# Nanobody binding to a Rhizobium DUF1120 protein

The target is a DUF1120 domain-containing protein from Rhizobium.

Target sequence: MSKALLTASLLISLMATYQTLASEASFLNAMQGSYVGRGIVRLRTNLEPIKVKCRFRSSATASSLSLSGSCAGLVVISKKISADIRLAGTRYKGTYLGAGTGPAALSGKRLGNAIAFSVRWAKNVNGDRDATLTVEKVGAAGLTLKTTDRDPKTGKLVITSEIVMTRR

Starting nanobody, numbered sequentially rather than by an antibody scheme: QVQLVESGGGLVQAEGSLRLSCLVSGDTVHLTTAGWYRQAPGKQREFVARIALSDFREYADSVRGRFTISKDNSKKTLYLQMGSLQPEDTAVYYCRLFTTRDYWGQGTQVTVSS

Co-folded model of the target and the binder:
């Protein structure tokens, strides 16, 4: 009796773990490819947004996603952006380059079709080292990158970038 | 607290048109990409269209050319103009704000008769 119950419990646990890894691998693989997009960027939380055009590439493994590219506006020279993320247990961790302040640490979790990250800048950006980054798969070919930070004067949350992209 | 309320659904004959509205109310900290999804009976909720803060628009292939998404920021309202409706477009239509917390409306039924 006890051996059969232990064996069945182990098999159920292994199948559930395998299903979870396959689900995350499928999610990450669905986001790989080449993307073109448009968006807005605010250089600071208190400045007007700048419209940008962006090109990105992403590559995936069963447990990681590497996203890199650049955005350019009419008056803003091309700025490189990258995110390298990996699944570590039940959470996602990684590195983000995009604010011109050096590498930022990412820690986050899967929420539906998105990964919602806490961002920890290498140095102060908009008054502290904290922000958020969301990476979201939308429909069959859509991808959205969004950063949000708190304005140090007003205390209000401000979208500091939003890039809406389509796989080509 | 943010609320989304859809309206404009109903019964329409094939090849007909409907305009859906989504009123965003409450204390909105920020607006982002907004969009429409739909769910037919027995099927998963599927993406229909979205409009970004930059006004870039994206459509599912099944509705491209027939549906038009738009917004009026002064009225805090998202619209979906649906033309050339077919029975396959029958579903509950939901509006959504693409925020970290995700806000969804309650849905409005669209029924297209043949």
């Amino acid at each position: 009796m006890s051996k059969a119950l232990l064996t069945a419990s182990l098999l159920i646990s292994l199948m559930a773990t395998y299903q979870t890894l396959a689900s995350e691998a499928s999610f990450l693989n669905a986001m790989q490819g080449s993307y073109v997009g448009r968006g807005i960027v605010r250089l600071r939380t208190n400045l007007e947004p700048i419209k940008v055009k962006c090109r990105f590439r992403s590559s995936a493994t069963a447990s990681s996603l590497s996203l890199s590219g650049s955005c350019a506006g009419l008056v803003v020279i091309s700025k490189k952006i990258s995110a390298d993320i990996r699944l570590a247990g039940t959470r996602y961790k990684g590195t983000y380059l995009g604010a011109g302040t050096g590498p930022a640490a990412l820690s986050g979790k899967r929420l539906g079709n998105a990964i919602a990250f806490s961002v920890r800048w290498a140095k102060n950006v908009n008054g502290d080292r904290d922000a958020t980054l969301t990476v979201e798969k939308v429909g069959a070919a859509g991808l959205t990158l969004k950063t949000t930070d708190r304005d140090p004067k007003t205390g209000k949350l401000v979208i500091t970038s939003e890039i809406v992209m389509t796989r080509r | 607290q943010v609320q989304l309320v859809e309206s404009g659904g109903g019964l329409v004959q094939a090849e007909g048109s409907l305009r859906l509205s989504c009123l965003v109310s409450g204390d909105t900290v920020h607006l982002t990409t907004a969009g429409w999804y739909r769910q037919a009976p027995g099927k998963q909720r599927e993406f229909v269209a979205r409009i970004a803060l930059s006004d870039f628009r994206e459509y599912a292939d099944s509705v491209r050319g027939r549906f038009t998404i738009s917004k009026d920021n002064s009225k805090k309202t998202l619209y979906l103009q649906m033309g050339s409706l077919q029975p396959e477009d029958t579903a509950v239509y939901y509006c959504r704000l693409f925020t970290t917390r995700d806000y969804w409306g309650q849905g409005t039924q669209v029924t297209v008769s043949s």

All structures and binding changes here come from computational prediction, not from measurement.

## CDR1 and CDR2 against the target's strands

The first step, T32L in CDR1, is predicted to impair binding. The binder's Thr32 only grazes the target's Lys146, Ile159 and Glu162, and with leucine there the nanobody cannot be placed reliably. A larger, nonpolar side chain may fit poorly beside those charged residues. The starting sequence remains the working design.

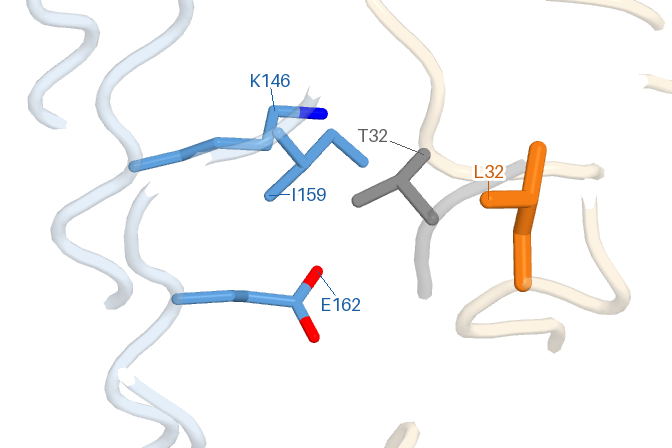
T32L beside the target's Lys146, Ile159 and Glu162, with the old side chain in gray, the new one in orange and target residues in blue. These views use one predicted model apiece and draw its polar contacts as dashes; only those that persist from model to model count as bonds in the text.

With T33L and F56Y together, the nanobody is predicted to bind more weakly, and neither is kept. In the working design, Thr33 hydrogen-bonds to the target's Glu162, while the binder's Phe56 rests against the target's Arg38 and Val164. The variant has no dependable binding position. Leucine lacks threonine's hydrogen-bonding hydroxyl, a plausible cost, but its effect cannot be separated from the tyrosine's.

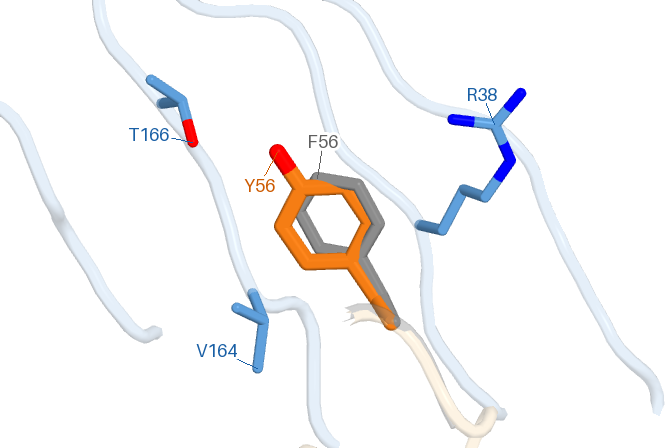
F56Y, with the variant laid onto the earlier design's pose, near the target's Arg38, Val164 and Thr166.

R50H, in CDR2, is predicted to impair binding and is dropped. The binder's Arg50 lies against the target's Val138 and hydrogen-bonds to its Thr144. How the histidine variant sits is uncertain. Shorter and mostly uncharged, histidine probably cannot match arginine's reach or polar interactions.

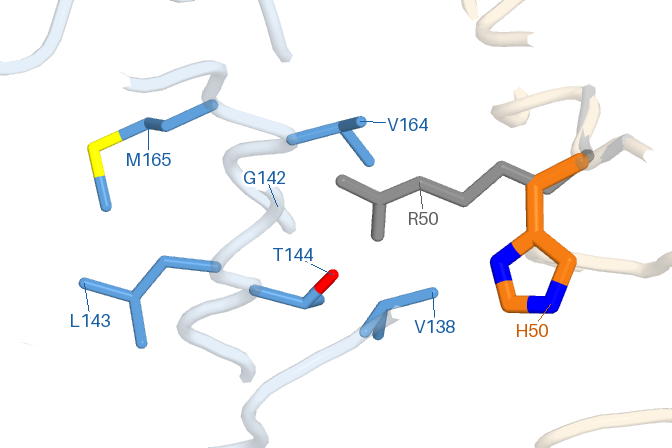
R50H, overlaid on the earlier design's pose, with target residues including Val138, Thr144 and Val164.

## CDR3 and the CDR2 stretch from 54 to 58

The CDR3 mutation T99D leaves predicted binding about the same. Threonine and aspartate alike only brush the target's Lys146, so the added negative charge yields no salt bridge. Contacts appear elsewhere, including a hydrogen bond from the binder's Glu58 to the target's Thr166, but bring no net benefit. The working design keeps Thr99.

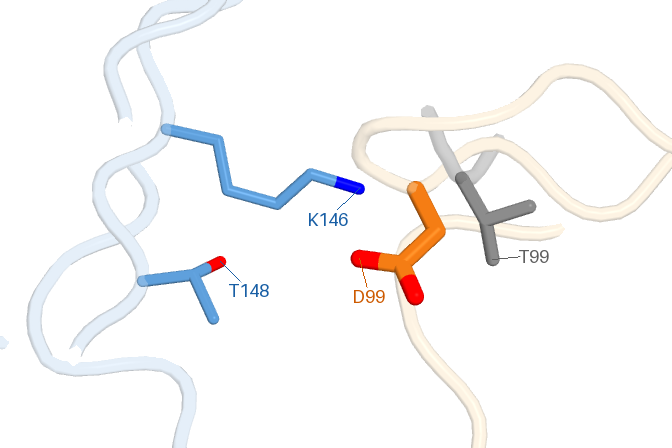
T99D beside the target's Lys146 and Thr148.

A variant carrying S54Y in CDR2 is predicted to bind more weakly. The binder's Ser54 sits against the target's Gly39, a strand residue with no side chain, whereas the tyrosine variant gives no trustworthy complex. So close to the target's backbone, there may be too little room for an aromatic ring. Serine stays.

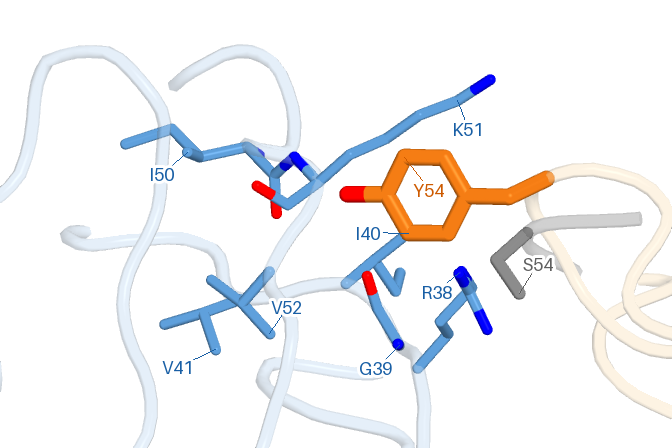
S54Y, laid onto the earlier design's pose, with target residues including Arg38, Gly39, Ile40 and Lys51.

E58L, also in CDR2, is predicted to improve binding greatly. The binder's Glu58 only skims a largely nonpolar target patch made of Val138, Ala141, Gly142, Met165 and Thr166. Leucine settles against the target's Val138, Val164 and Thr166. The likely benefit is that a charge leaves a surface offering it no partner, perhaps helped by the hydrophobic packing that replaces it.

Nearby, the binder's Phe56 gains contact with the target's Gly37 and Met165, and the binder's Arg50 forms a salt bridge with the target's Glu136. In CDR3, Phe98 loses its backbone hydrogen bond to the target's Lys146. E58L enters the working design.

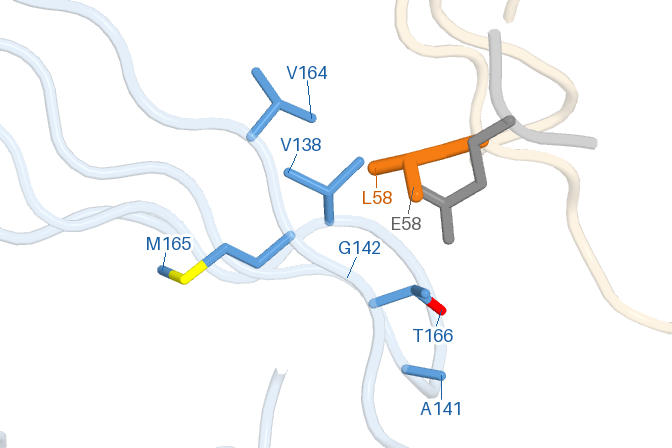
E58L among target residues including Val138, Val164 and Thr166.

Combining S54T with F98A is predicted to impair binding severely, and both are discarded. The binder's Ser54 now touches the target's Arg38 and Gly39, of which threonine retains only Gly39. In CDR3, Phe98 has just a glancing contact with the target's Glu136, while alanine restores the backbone hydrogen bond to the target's Lys146. These small changes do not explain so large a loss or show which mutation causes it.

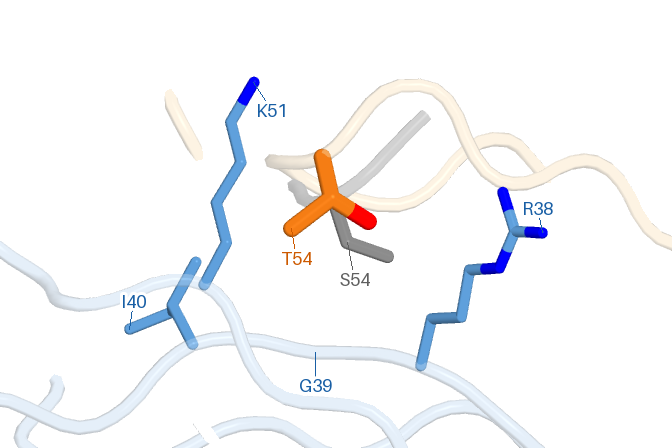
S54T beside the target's Arg38, Gly39, Ile40 and Lys51.

With F56K and L58N, the nanobody is predicted to bind far more weakly. The binder's Phe56 and Leu58 together cover the target's Gly37, Arg38, Val138 and Val164 through Thr166, and no reliable arrangement emerges once both are replaced. A charged and a polar side chain probably suit this largely nonpolar surface poorly, though their separate effects are unknown. The working design is unchanged.

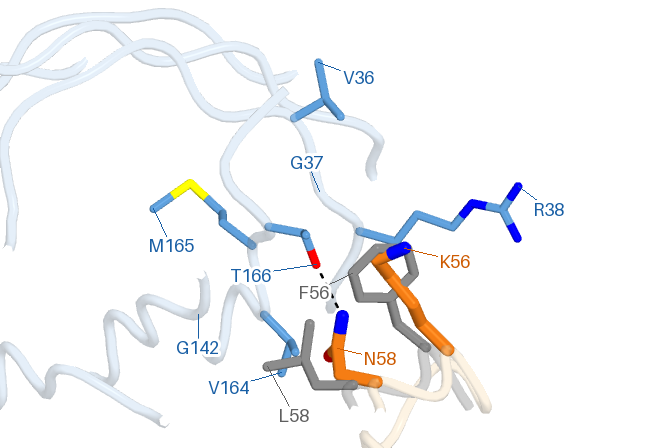
F56K and L58N with target residues including Gly37, Arg38, Val164, Met165 and Thr166.

## Contacts with the target's Glu136 and the strand bearing Glu162

The CDR1 mutation T33S is predicted to improve binding. Serine keeps the hydrogen bond to the target's Glu162 while giving up threonine's packing against that residue. The binder's Arg50 also changes partners, leaving the target's Glu136 and Val138 for a salt bridge with Glu162. Removing the methyl group may make room for serine and arginine to share the same carboxylate. T33S joins E58L in the working design.

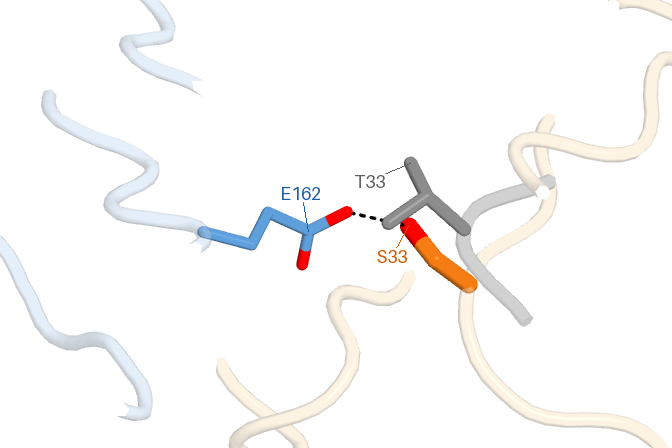
T33S beside the target's Glu162.

T100V, in CDR3, makes no appreciable difference to predicted binding. The binder's Thr100 lies against the target's Leu157 and Val158, and the similarly shaped valine does the same. This contact seems to depend more on shape than on the hydroxyl. Threonine is retained.

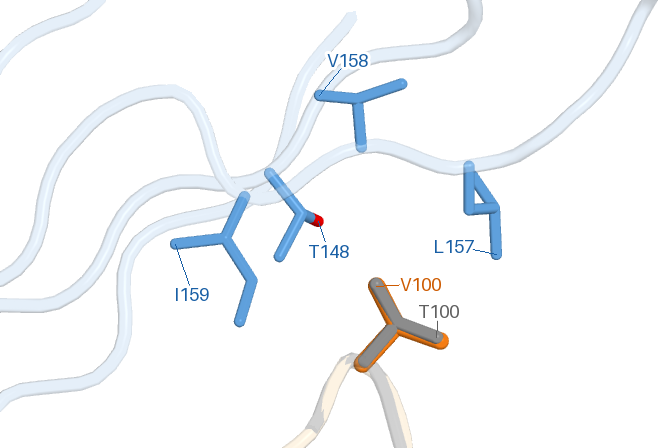
T100V with the target's Thr148, Leu157, Val158 and Ile159.

Together, F56A and R96Y are predicted to impair binding sharply, and neither is carried forward. The binder's Phe56 spans the target's Gly37, Arg38, Val164 and Met165, while Arg96 in CDR3 forms a salt bridge with the target's Glu136. Neither replacement holds a lasting contact. The binder's Arg50 also switches from the target's Glu162 back to Glu136. Losing either the ring or the charge could be costly, and this step cannot tell them apart.

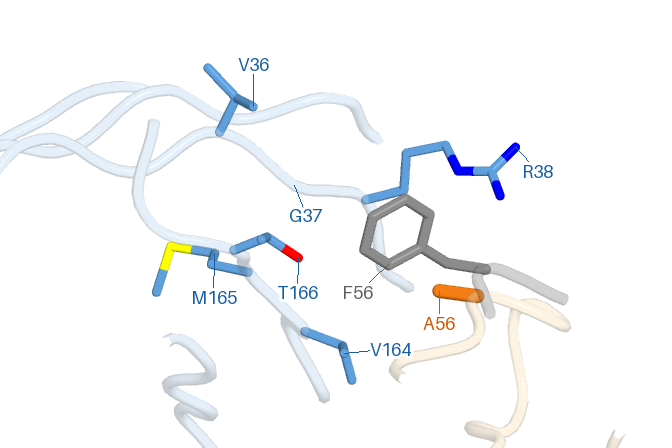
F56A facing target residues including Gly37, Arg38, Val164 and Met165.

## The CDR2 face and neighbouring CDR3

The R50N variant is predicted to bind more weakly, so arginine stays. Asparagine touches the target's Val138 but cannot replace the salt bridge to Glu162, and the nanobody shifts. Its Ser33 loses the hydrogen bond to Glu162, and its Ala52 and Leu53 lose some packing, while its Thr32 picks up the target's Lys146, Ile159 and Glu162. As with histidine, the result suggests that this position needs a long, positively charged side chain.

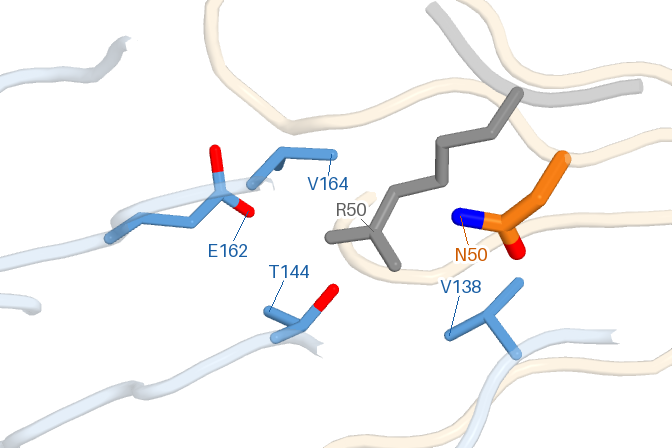
R50N with the target's Val138, Thr144, Glu162 and Val164.

S54G is predicted to impair binding greatly and is set aside. Where the binder's serine rests on the target's Arg38 and Gly39, glycine has only faint contact with the target's Ile40 and Lys51. The binder's Phe56 and Leu58 also lose touch with the target's Gly37 and Thr166, respectively. Serine may both fill a small space and steady CDR2, which glycine would leave more flexible.

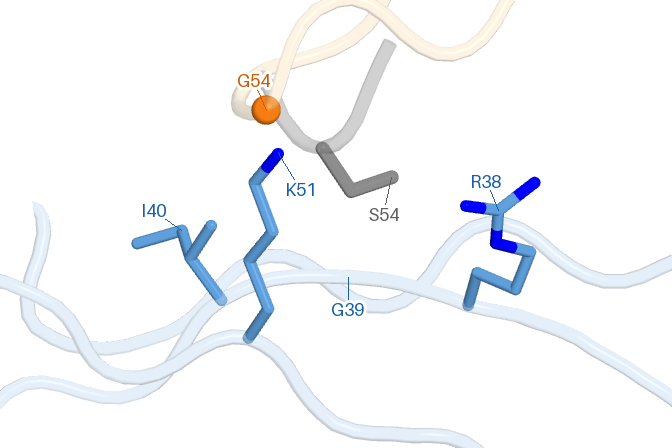
S54G near the target's Arg38, Gly39, Ile40 and Lys51.

With F56W and L58S, the nanobody is predicted to bind about as tightly as the working design. Tryptophan keeps phenylalanine's contacts with the target's Arg38 and Val164, but not Gly37 or Met165. Serine gives up leucine's packing and only just reaches the target's Val164 and Thr166, while the binder's Arg50 gains contact with Val164. The larger ring may offset the smaller neighbour, or position 58 may mainly need to be free of glutamate's charge. Neither mutation is adopted.

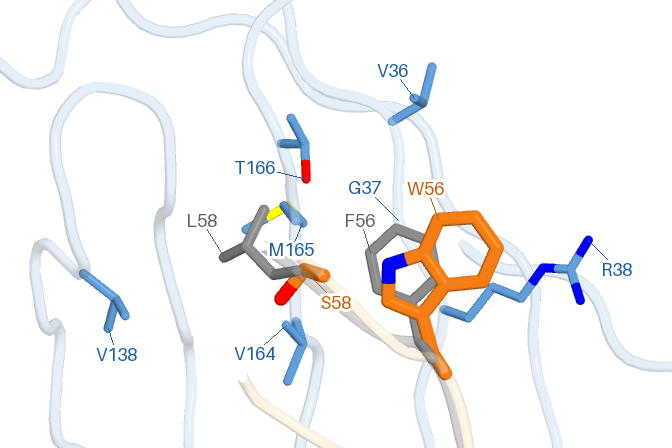
F56W and L58S with target residues including Arg38, Val138, Val164 and Thr166.

In CDR3, F98R is predicted to impair binding. The binder's Phe98 touches the target only lightly. Arginine engages the target's Leu111, Asn113 and Ala114, forms a salt bridge with Glu136 and makes a backbone hydrogen bond to Lys146. However, the binder's Ser33 and Arg50 lose their bonds to the target's Glu162, and the binder's Thr99 loses its backbone bond to Lys146. The new contacts, including some from the binder's Thr32, apparently do not repay those losses. Phe98 stays.

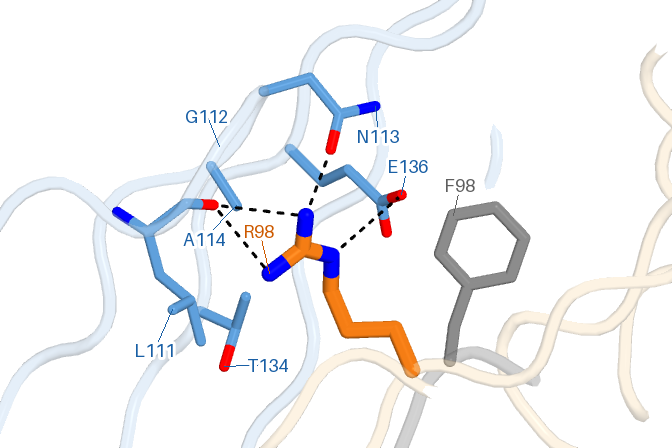
F98R, with the old binder laid onto the new pose, near target residues including Leu111, Asn113, Ala114 and Glu136.

A variant with the adjacent CDR2 mutations A52G and L53I is predicted to bind more tightly. Glycine loosens alanine's contact with the target's Val164. Isoleucine preserves leucine's packing against the target's Ile40, Ile159 and Glu162, along with the backbone hydrogen bond to Glu162, and the binder's Phe56 now also reaches the target's Thr166. The loop may seat itself better, but the contacts do not clearly explain the gain, and neither mutation can be credited alone. Both enter the working design.

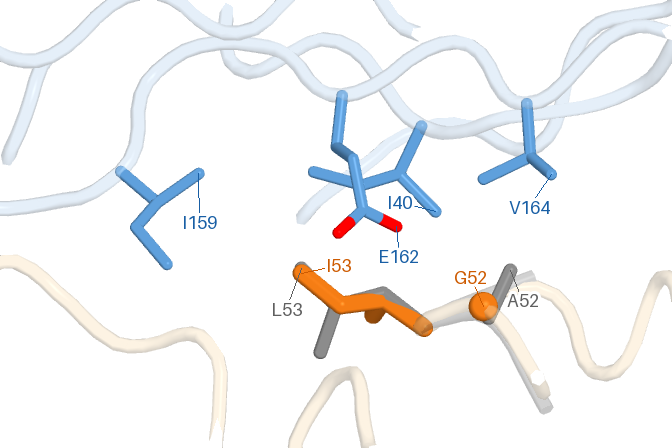
A52G and L53I with the target's Ile40, Ile159, Glu162 and Val164.

## The interface as a whole

The best design overall carries T33S, A52G, L53I and E58L. It is predicted to bind far more tightly than the starting nanobody, and its interface is modelled with confidence.

Final sequence: QVQLVESGGGLVQAEGSLRLSCLVSGDTVHLTSAGWYRQAPGKQREFVARIGISDFRLYADSVRGRFTISKDNSKKTLYLQMGSLQPEDTAVYYCRLFTTRDYWGQGTQVTVSS

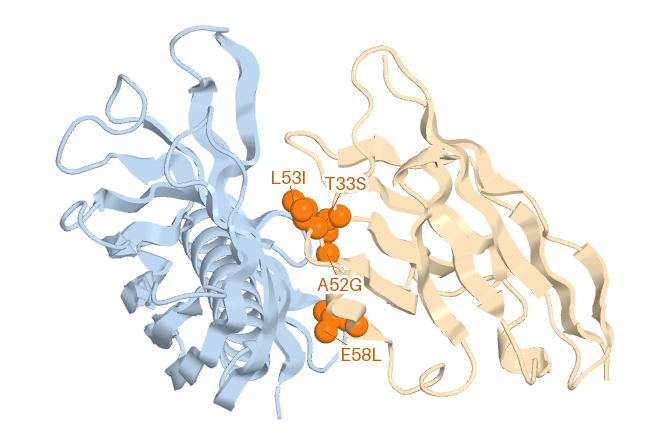
The whole final complex, with the target in pale blue, the binder in pale orange and side chains that differ from the start as orange spheres.

The predictions favor a binder that covers the target's strands mainly with CDR2. An aromatic residue suits binder position 56, over the target's Arg38 and Val164. At position 58, facing the target's Val138, Val164 and Thr166, leucine is strongly preferred to glutamate, although serine is tolerated alongside Trp56. The binder's Gly52 and Ile53 are favored as a pair, with the branched hydrophobic side chain against the target's Ile40 and Ile159. Position 54 does best with serine, small enough to lie against the target's Gly39.

The favored polar contacts centre on the target's Glu162, which receives a hydrogen bond from the binder's small Ser33, a salt bridge from Arg50 and a backbone hydrogen bond from Ile53. In CDR3, Arg96 pairs with the target's Glu136, Thr99 makes a backbone bond to the target's Lys146, and either threonine or valine at 100 covers the target's Leu157 and Val158.

The predictions argue against leucine at binder position 32, shorter replacements for Arg50, tyrosine or glycine at 54, arginine at 98, and combinations that remove the ring at 56. Extra contacts elsewhere are not expected to help when they displace the Ser33 and Arg50 bonds to the target's Glu162.